# Substitutions in a nanobody against a ribonuclease P protein

The target is the ribonuclease P protein component from Mogibacterium.

Target sequence: MLRKSTLRKQQDFKLAYNKGESKVSRFMVVIYRKNNLPYSRIAYVSSKKVGNSVKRNRSRRLMKESYRLLNRRIRNGYDVVFIARNSINGHKCDEVRRSMYGVLRAANLLDSKGL

Starting nanobody, numbered sequentially along the chain: EVQLLESGGGLVQPGGSLRLSCAASGRTEGIFIMAWFRQAPGKERELVSEILRSGTAFYADSVKGRFTISRDNSKNTLYLQMNSLKPEDTAVYYCNAEDLATIDAIEYWGQGTLVTVSS

This is the structural model for those sequences.
């Protein structure tokens, strides 16, 4: 199922990579750029260095599930790309989720839940 | 398409230095990660160092403190400064780039440049 909150267009990826900011954590890089939409768009990408297609698919699923399980959302108005690092191999969702929280906090991308 | 051309390899004595260059040409605007790999005779290709467009760099433990990766985004050129070279650094060194602007990442490789460290 495709949702408007998913980043898809090649040009939007290129804009994020060329004009965006980045932060790094143990298992992933987050790239982010302000968009002009009332919502954020997210993509999950795996570097070829992660391994074969099975490992790359797992890395993307881990990041997607990690975000689904966070108790905070990404604040509106950003295009965001998560890129799995090869260090993600062999680790479980709980560890990846903590790494994701850390990188989003460092990027100041977490919403003000409950405030 | 992206093409990668390495240069700077050669013969050097132990303790010496070399600087490798890799010029990227073509449709480079989606290239976010660049890296150096090496392959010694009879061994698998291994990651030496990688660098993000931001300049953030990572190194294999075997080269930490001796090698420095850098990139010049305006010239689309990747560098590897190799100091305190050892015979175990002898390998073909390959430039690598990843275009992450598509759903499926696209990887590009150079043809390699030979580094030989021997007396």

All structures and binding effects here are computed predictions, not laboratory measurements.

## 1. p.Arg53Lys/p.Leu100Phe

Binder Arg53, in CDR2, hydrogen-bonds to and rests against target Asn18, while Leu100, in CDR3, lies on target Tyr17, Val45 and Ile83. The bottom line is improved predicted binding, and this mutant becomes the parent sequence.

Lys53 keeps the hydrogen bond. Phe100 keeps leucine's contacts and also reaches target Ser47. The ring may fill this largely hydrophobic patch better, although neither substitution is tested alone.

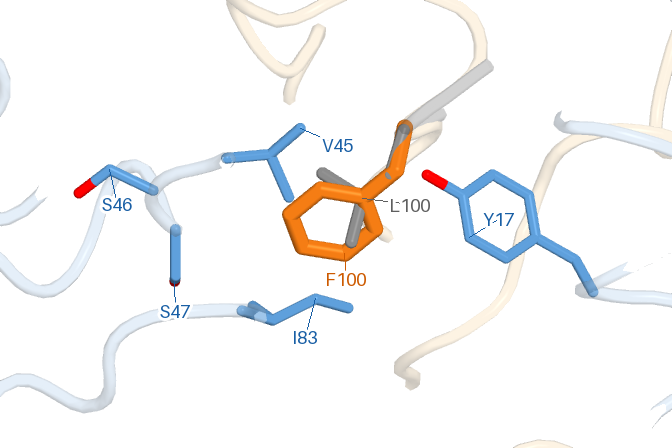
Binder p.Leu100Phe, old side chain gray and new orange, with target Tyr17, Val45, Ser47 and Ile83 in blue. Each close-up shows one of several predicted models, with close polar atoms joined by dashes; a bond that most other predictions lack is treated as absent in the text.

## 2. p.Asn96Leu/p.Glu98Asp/p.Thr102Leu/p.Ile103Pro

In CDR3, Asn96 hydrogen-bonds to target Lys49. Binder Glu98 forms a salt bridge with that lysine and hydrogen-bonds to target Ser47 and the Lys48 backbone. Binder Thr102 and Ile103 only graze the surface. With these substitutions, the binder is predicted to grip far worse, so the parent stays.

No reliable complex emerges. Shortening the acid and removing the amide plausibly undo the network around Lys49.

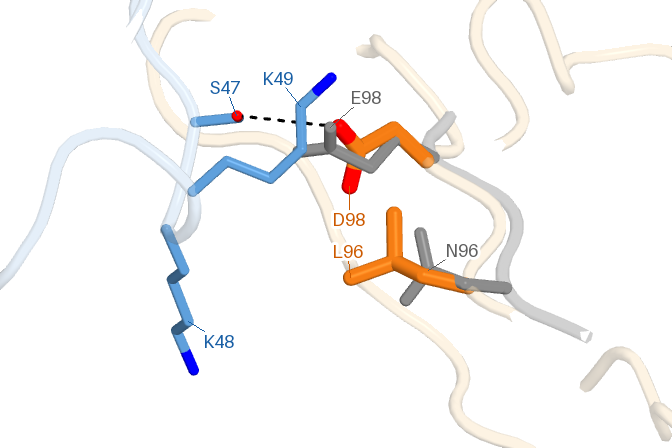
Binder p.Asn96Leu/p.Glu98Asp beside target Ser47, Lys48 and Lys49.

## 3. p.Phe32Leu/p.Leu52Phe/p.Lys53Arg/p.Glu98Gly

Phe32, in CDR1, sits against target Tyr17, Ile31 and Ile83. Binder Leu52 touches target Val29, and binder Lys53 and Glu98 make the bonds already described. Set against the target, this variant shows a large loss in predicted affinity and is dropped.

Its placement is uncertain. Glycine removes the carboxylate and leucine offers less surface than phenylalanine, so either could contribute.

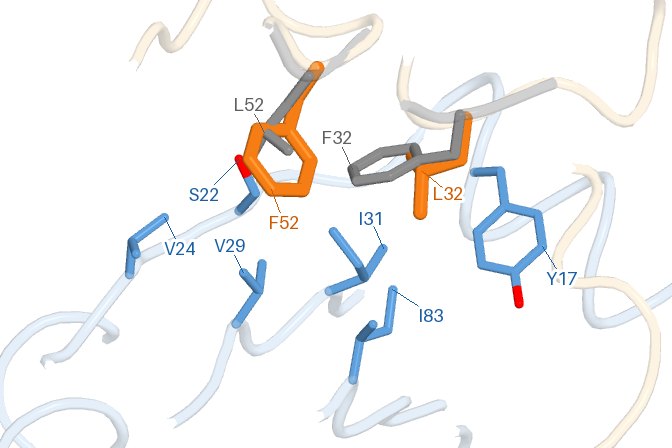
Binder p.Phe32Leu/p.Leu52Phe near target Tyr17, Val24, Val29, Ile31 and Ile83.

## 4. p.Gly30Leu/p.Leu52Pro/p.Glu98Ile/p.Asp104Gly

Binder Leu52 and Glu98 change again, along with Gly30, which brushes target Tyr17, and binder Asp104, which has no steady partner. Modelled with the target, the mutant seems a far weaker binder and is discarded.

No dependable contacts can be read. Isoleucine cannot replace glutamate's polar bonds, and proline may distort CDR2.

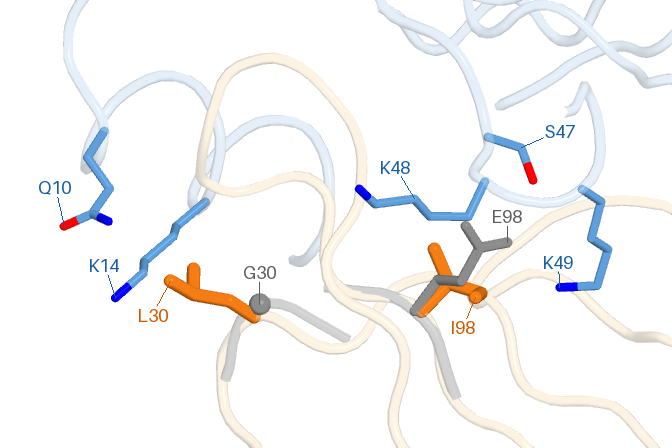
Binder p.Gly30Leu/p.Glu98Ile laid onto the earlier design's pose, with target Lys14, Ser47, Lys48 and Lys49.

## 5. p.Ala105Thr

Ala105, in CDR3, just reaches target Ser46 and Lys48. With threonine there, the nanobody ends up binding better in the prediction, and the substitution is carried forward.

Thr105 hydrogen-bonds to Lys48 through both backbone and side chain. Binder Asp104 and Glu107 gain salt bridges to target Lys48 and Lys49, respectively, suggesting that the loop settles against these lysines.

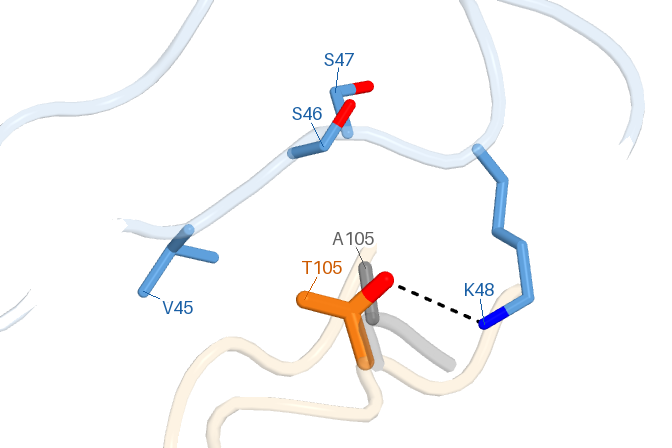
Binder p.Ala105Thr beside target Ser46, Ser47 and Lys48.

## 6. p.Thr102Gly

Thr102, in CDR3, skims target Gln10 and Val45. The predicted verdict on binding is much worsened, and the parent stands.

Glycine skims the same residues. New bonds appear elsewhere, including a salt bridge from binder Glu50 to target Arg85, but binder Glu29 loses target Lys14. Added flexibility may shift the binder, though these contacts hardly explain so large a drop.

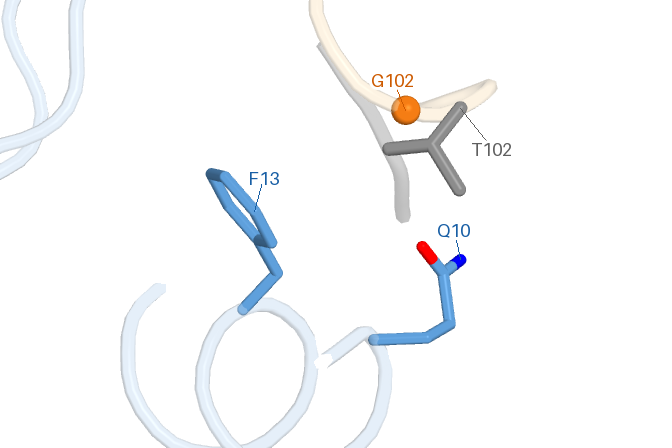
Binder p.Thr102Gly near target Gln10 and Phe13.

## 7. p.Thr102Val

The same lightly engaged binder threonine now trades its hydroxyl for a methyl. The upshot is far poorer predicted binding, so threonine stays.

The binder finds no convincing position. Glycine also lacks the hydroxyl yet still docks, so perhaps nonpolar bulk near target Gln10 is unwelcome.

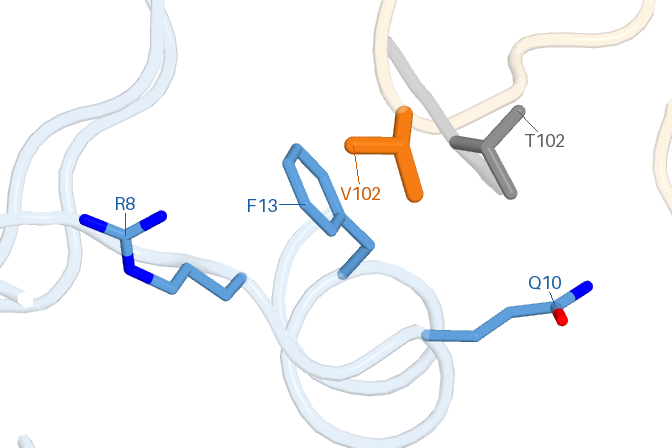
Binder p.Thr102Val near target Arg8, Gln10 and Phe13.

## 8. p.Gly30Glu/p.Ile33Thr/p.Ala35Ile/p.Asn96Glu

In CDR1, Gly30 grazes target Tyr17. Binder Ile33 and Ala35 lightly touch target Lys49, the partner of binder Asn96. With these substitutions, the computed grip is far worse, and none is kept.

There is no trustworthy geometry to explain this. An acid near lysine looks attractive, but the larger side chains at 35 and 96 might crowd the site.

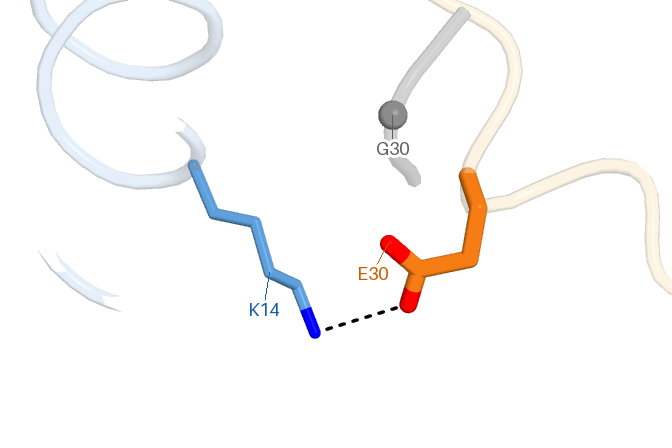
Binder p.Gly30Glu near target Lys14.

## 9. p.Glu98Gln

Binder Glu98, which holds target Ser47, Lys48 and Lys49, now changes alone. This variant shows a large loss in computed affinity, leaving the parent in place.

The complex is no longer well defined. Glutamine preserves size and can still hydrogen-bond, so the missing negative charge is the likely cause. That could also account for the earlier glycine and isoleucine mutants, while aspartate may lack the reach.

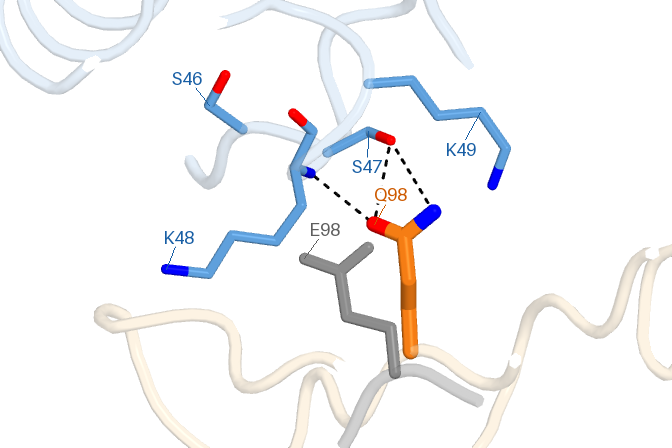
Binder p.Glu98Gln beside target Ser47, Lys48 and Lys49.

## 10. p.Glu29Asp

Glu29, in CDR1, lies against target Lys14 in a salt bridge, and its backbone hydrogen-bonds to target Asn18. Modelled in the complex, the mutant appears a stronger binder and becomes the parent sequence.

Asp29 retains these interactions, and binder Thr102 now rests on target Gln10. The shorter acid may pay less to become ordered, but the contacts give no clear explanation.

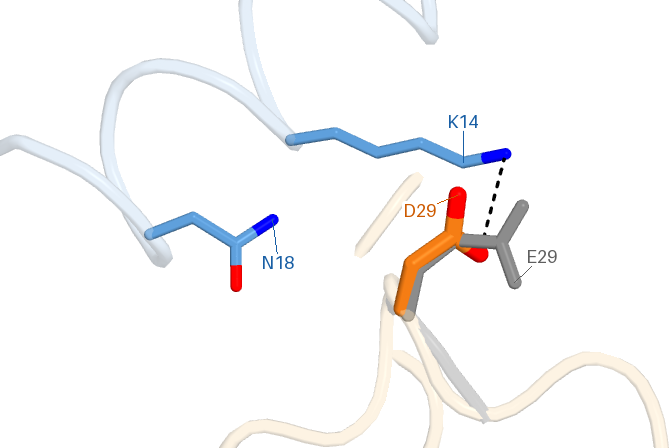
Binder p.Glu29Asp with target Lys14 and Asn18.

## 11. p.Thr102Gly

Binder Thr102, now against target Gln10, is again replaced by glycine. The nanobody ends up with worse predicted binding, and the parent is retained.

The Gly102 backbone hydrogen-bonds to target Tyr17, but binder Asp29 lets go of target Lys14 and Asn18. In this background, the gain apparently fails to repay the loss in CDR1.

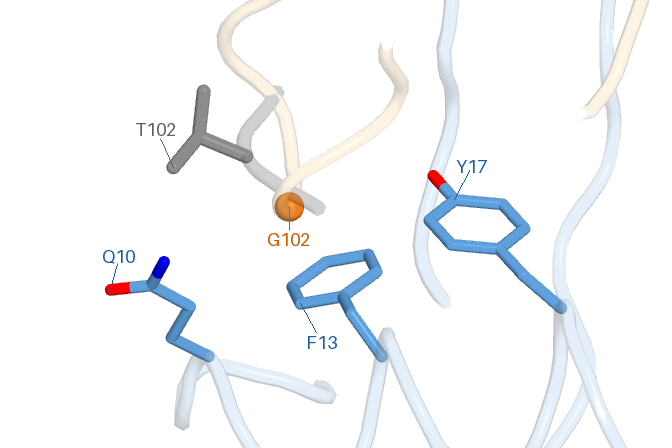
Binder p.Thr102Gly with target Gln10, Phe13 and Tyr17.

## 12. p.Leu52Tyr

Leu52, in CDR2, leans on Val29 in a target strand. The computed verdict is worsened binding, so leucine stays.

Tyrosine still contacts Val29, and binder Glu50 pairs with target Arg85. However, binder Asp104 loses its bridge to target Lys48, and binder Asp29 its packing against target Lys14. The larger ring may nudge the other loops away.

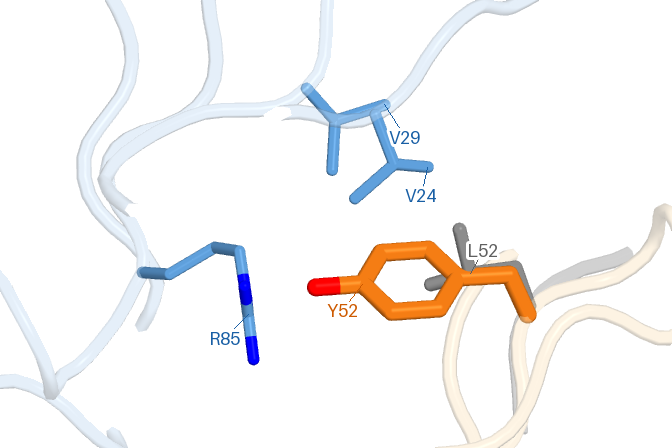
Binder p.Leu52Tyr with target Val24, Val29 and Arg85.

## 13. p.Thr105Ser

Binder Thr105 holds target Lys48 through a backbone hydrogen bond. The net result of serine is poorer predicted binding, and the parent is unchanged.

Ser105 keeps that bond and adds one to the Lys48 backbone, yet binder Thr102 slips off target Gln10. Threonine's methyl may help shape this version of the loop.

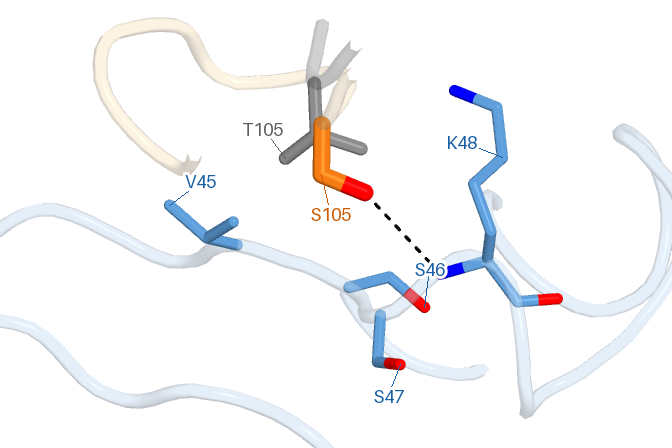
Binder p.Thr105Ser beside target Ser46, Ser47 and Lys48.

## 14. p.Phe58Gln

Phe58, in CDR2, lies across target Val24 and Arg85. With glutamine, the binder is expected to grip far worse, and the mutant is set aside.

Gln58 still touches Val24 and hydrogen-bonds to Arg85, but packing shifts elsewhere, with binder Leu52 leaving target Val29 for Val24. A flexible amide seems a poor replacement for a flat ring against valine and arginine.

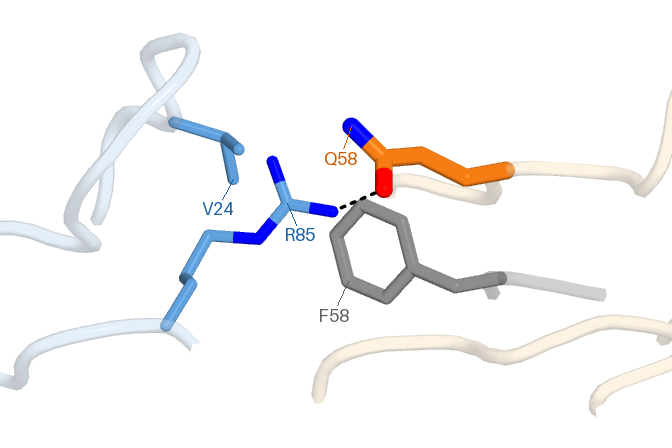
Binder p.Phe58Gln with target Val24 and Arg85.

## 15. p.Asn96Asp/p.Glu98Trp/p.Phe100Tyr/p.Thr105Tyr

Binder Asn96, Glu98 and Thr105 bond to the target's Ser47–Lys49 stretch, while binder Phe100 covers the patch around target Tyr17. This variant suffers a large loss in predicted affinity and is not kept.

No arrangement is credible. Losing Glu98 is probably enough, so the other substitutions cannot be judged.

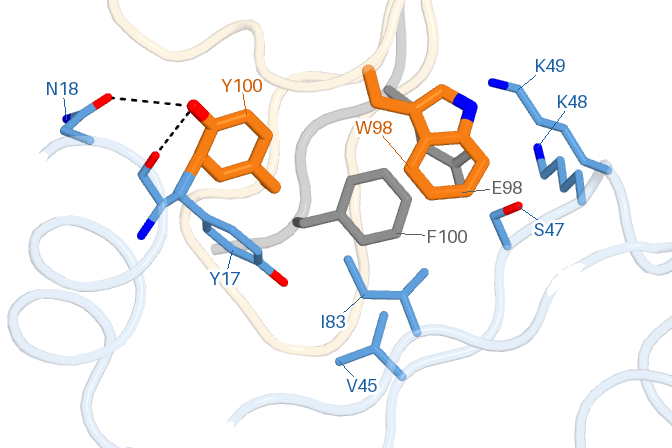
Binder p.Glu98Trp/p.Phe100Tyr near target Tyr17, Val45, Ser47, Lys49 and Ile83.

## 16. p.Leu52Tyr/p.Thr102Gly/p.Thr105Ser/p.Ile106Thr

Binder Leu52, Thr102 and Thr105 contact target Val29, Gln10 and Lys48, respectively, and binder Ile106 grazes Lys48. The predicted verdict is greatly improved binding, making this the parent sequence.

Tyr52 spans target Val24 and Val29, and the Gly102 backbone hydrogen-bonds to target Gln10 and Tyr17. Ser105 keeps the backbone bond to Lys48, while Thr106 has no lasting contact. Binder Asp29 disengages, but binder Glu50, Ser54 and Thr56 gain target Arg85, Glu21 and Ser22, respectively.

Three of these substitutions are unfavorable alone. Together they may let CDR2 and CDR3 reseat, although p.Ile106Thr is never isolated and could also matter.

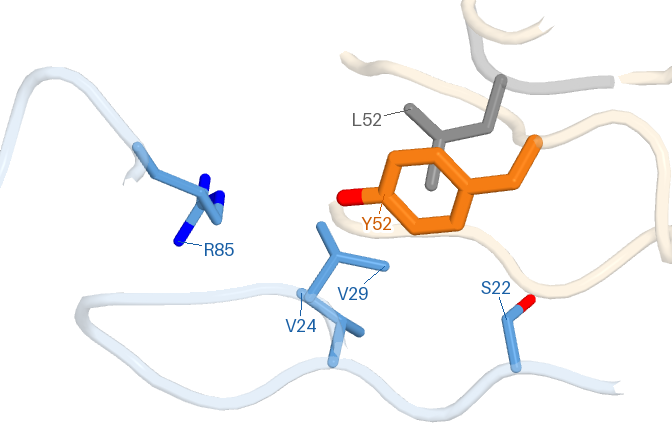
Binder p.Leu52Tyr with target Ser22, Val24, Val29 and Arg85.

## What this target wants

Mutant 16 is the best design, with far better predicted binding than the start. It carries p.Glu29Asp/p.Leu52Tyr/p.Arg53Lys/p.Leu100Phe/p.Thr102Gly/p.Ala105Ser/p.Ile106Thr.

Final sequence: EVQLLESGGGLVQPGGSLRLSCAASGRTDGIFIMAWFRQAPGKERELVSEIYKSGTAFYADSVKGRFTISRDNSKNTLYLQMNSLKPEDTAVYYCNAEDFAGIDSTEYWGQGTLVTVSS

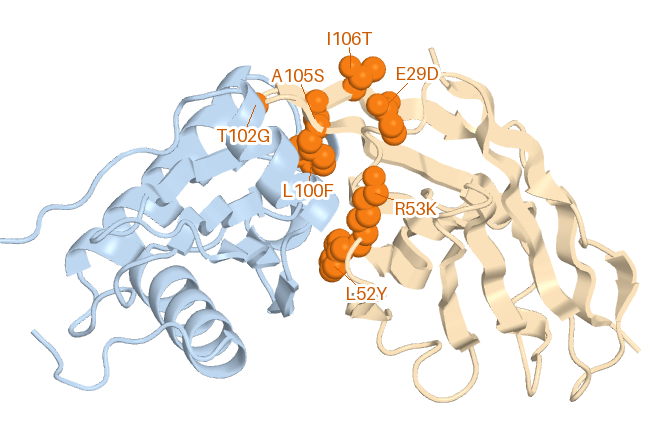
The final complex, target pale blue and binder pale orange, with side chains that differ from the start as orange spheres.

The predictions favor glutamate at binder position 98, facing target Ser47–Lys49, supported by binder Asn96, Glu107 and a small hydroxyl-bearing residue at 105. They also favor aromatic cover: binder Phe32 and Phe100 over target Tyr17 and Ile83, and binder Phe58 over target Val24 and Arg85. Around these, binder Lys53 bonds to target Asn18, and binder Ile103 meets target Phe13 and Val45.

They argue against neutralizing binder Glu98, replacing the ring at 58 with an amide, or putting valine at 102. Binder Tyr52, Gly102 and Ser105 are favored only in combination, alongside Thr106, so a substitution that loses alone can still be worth trying with others.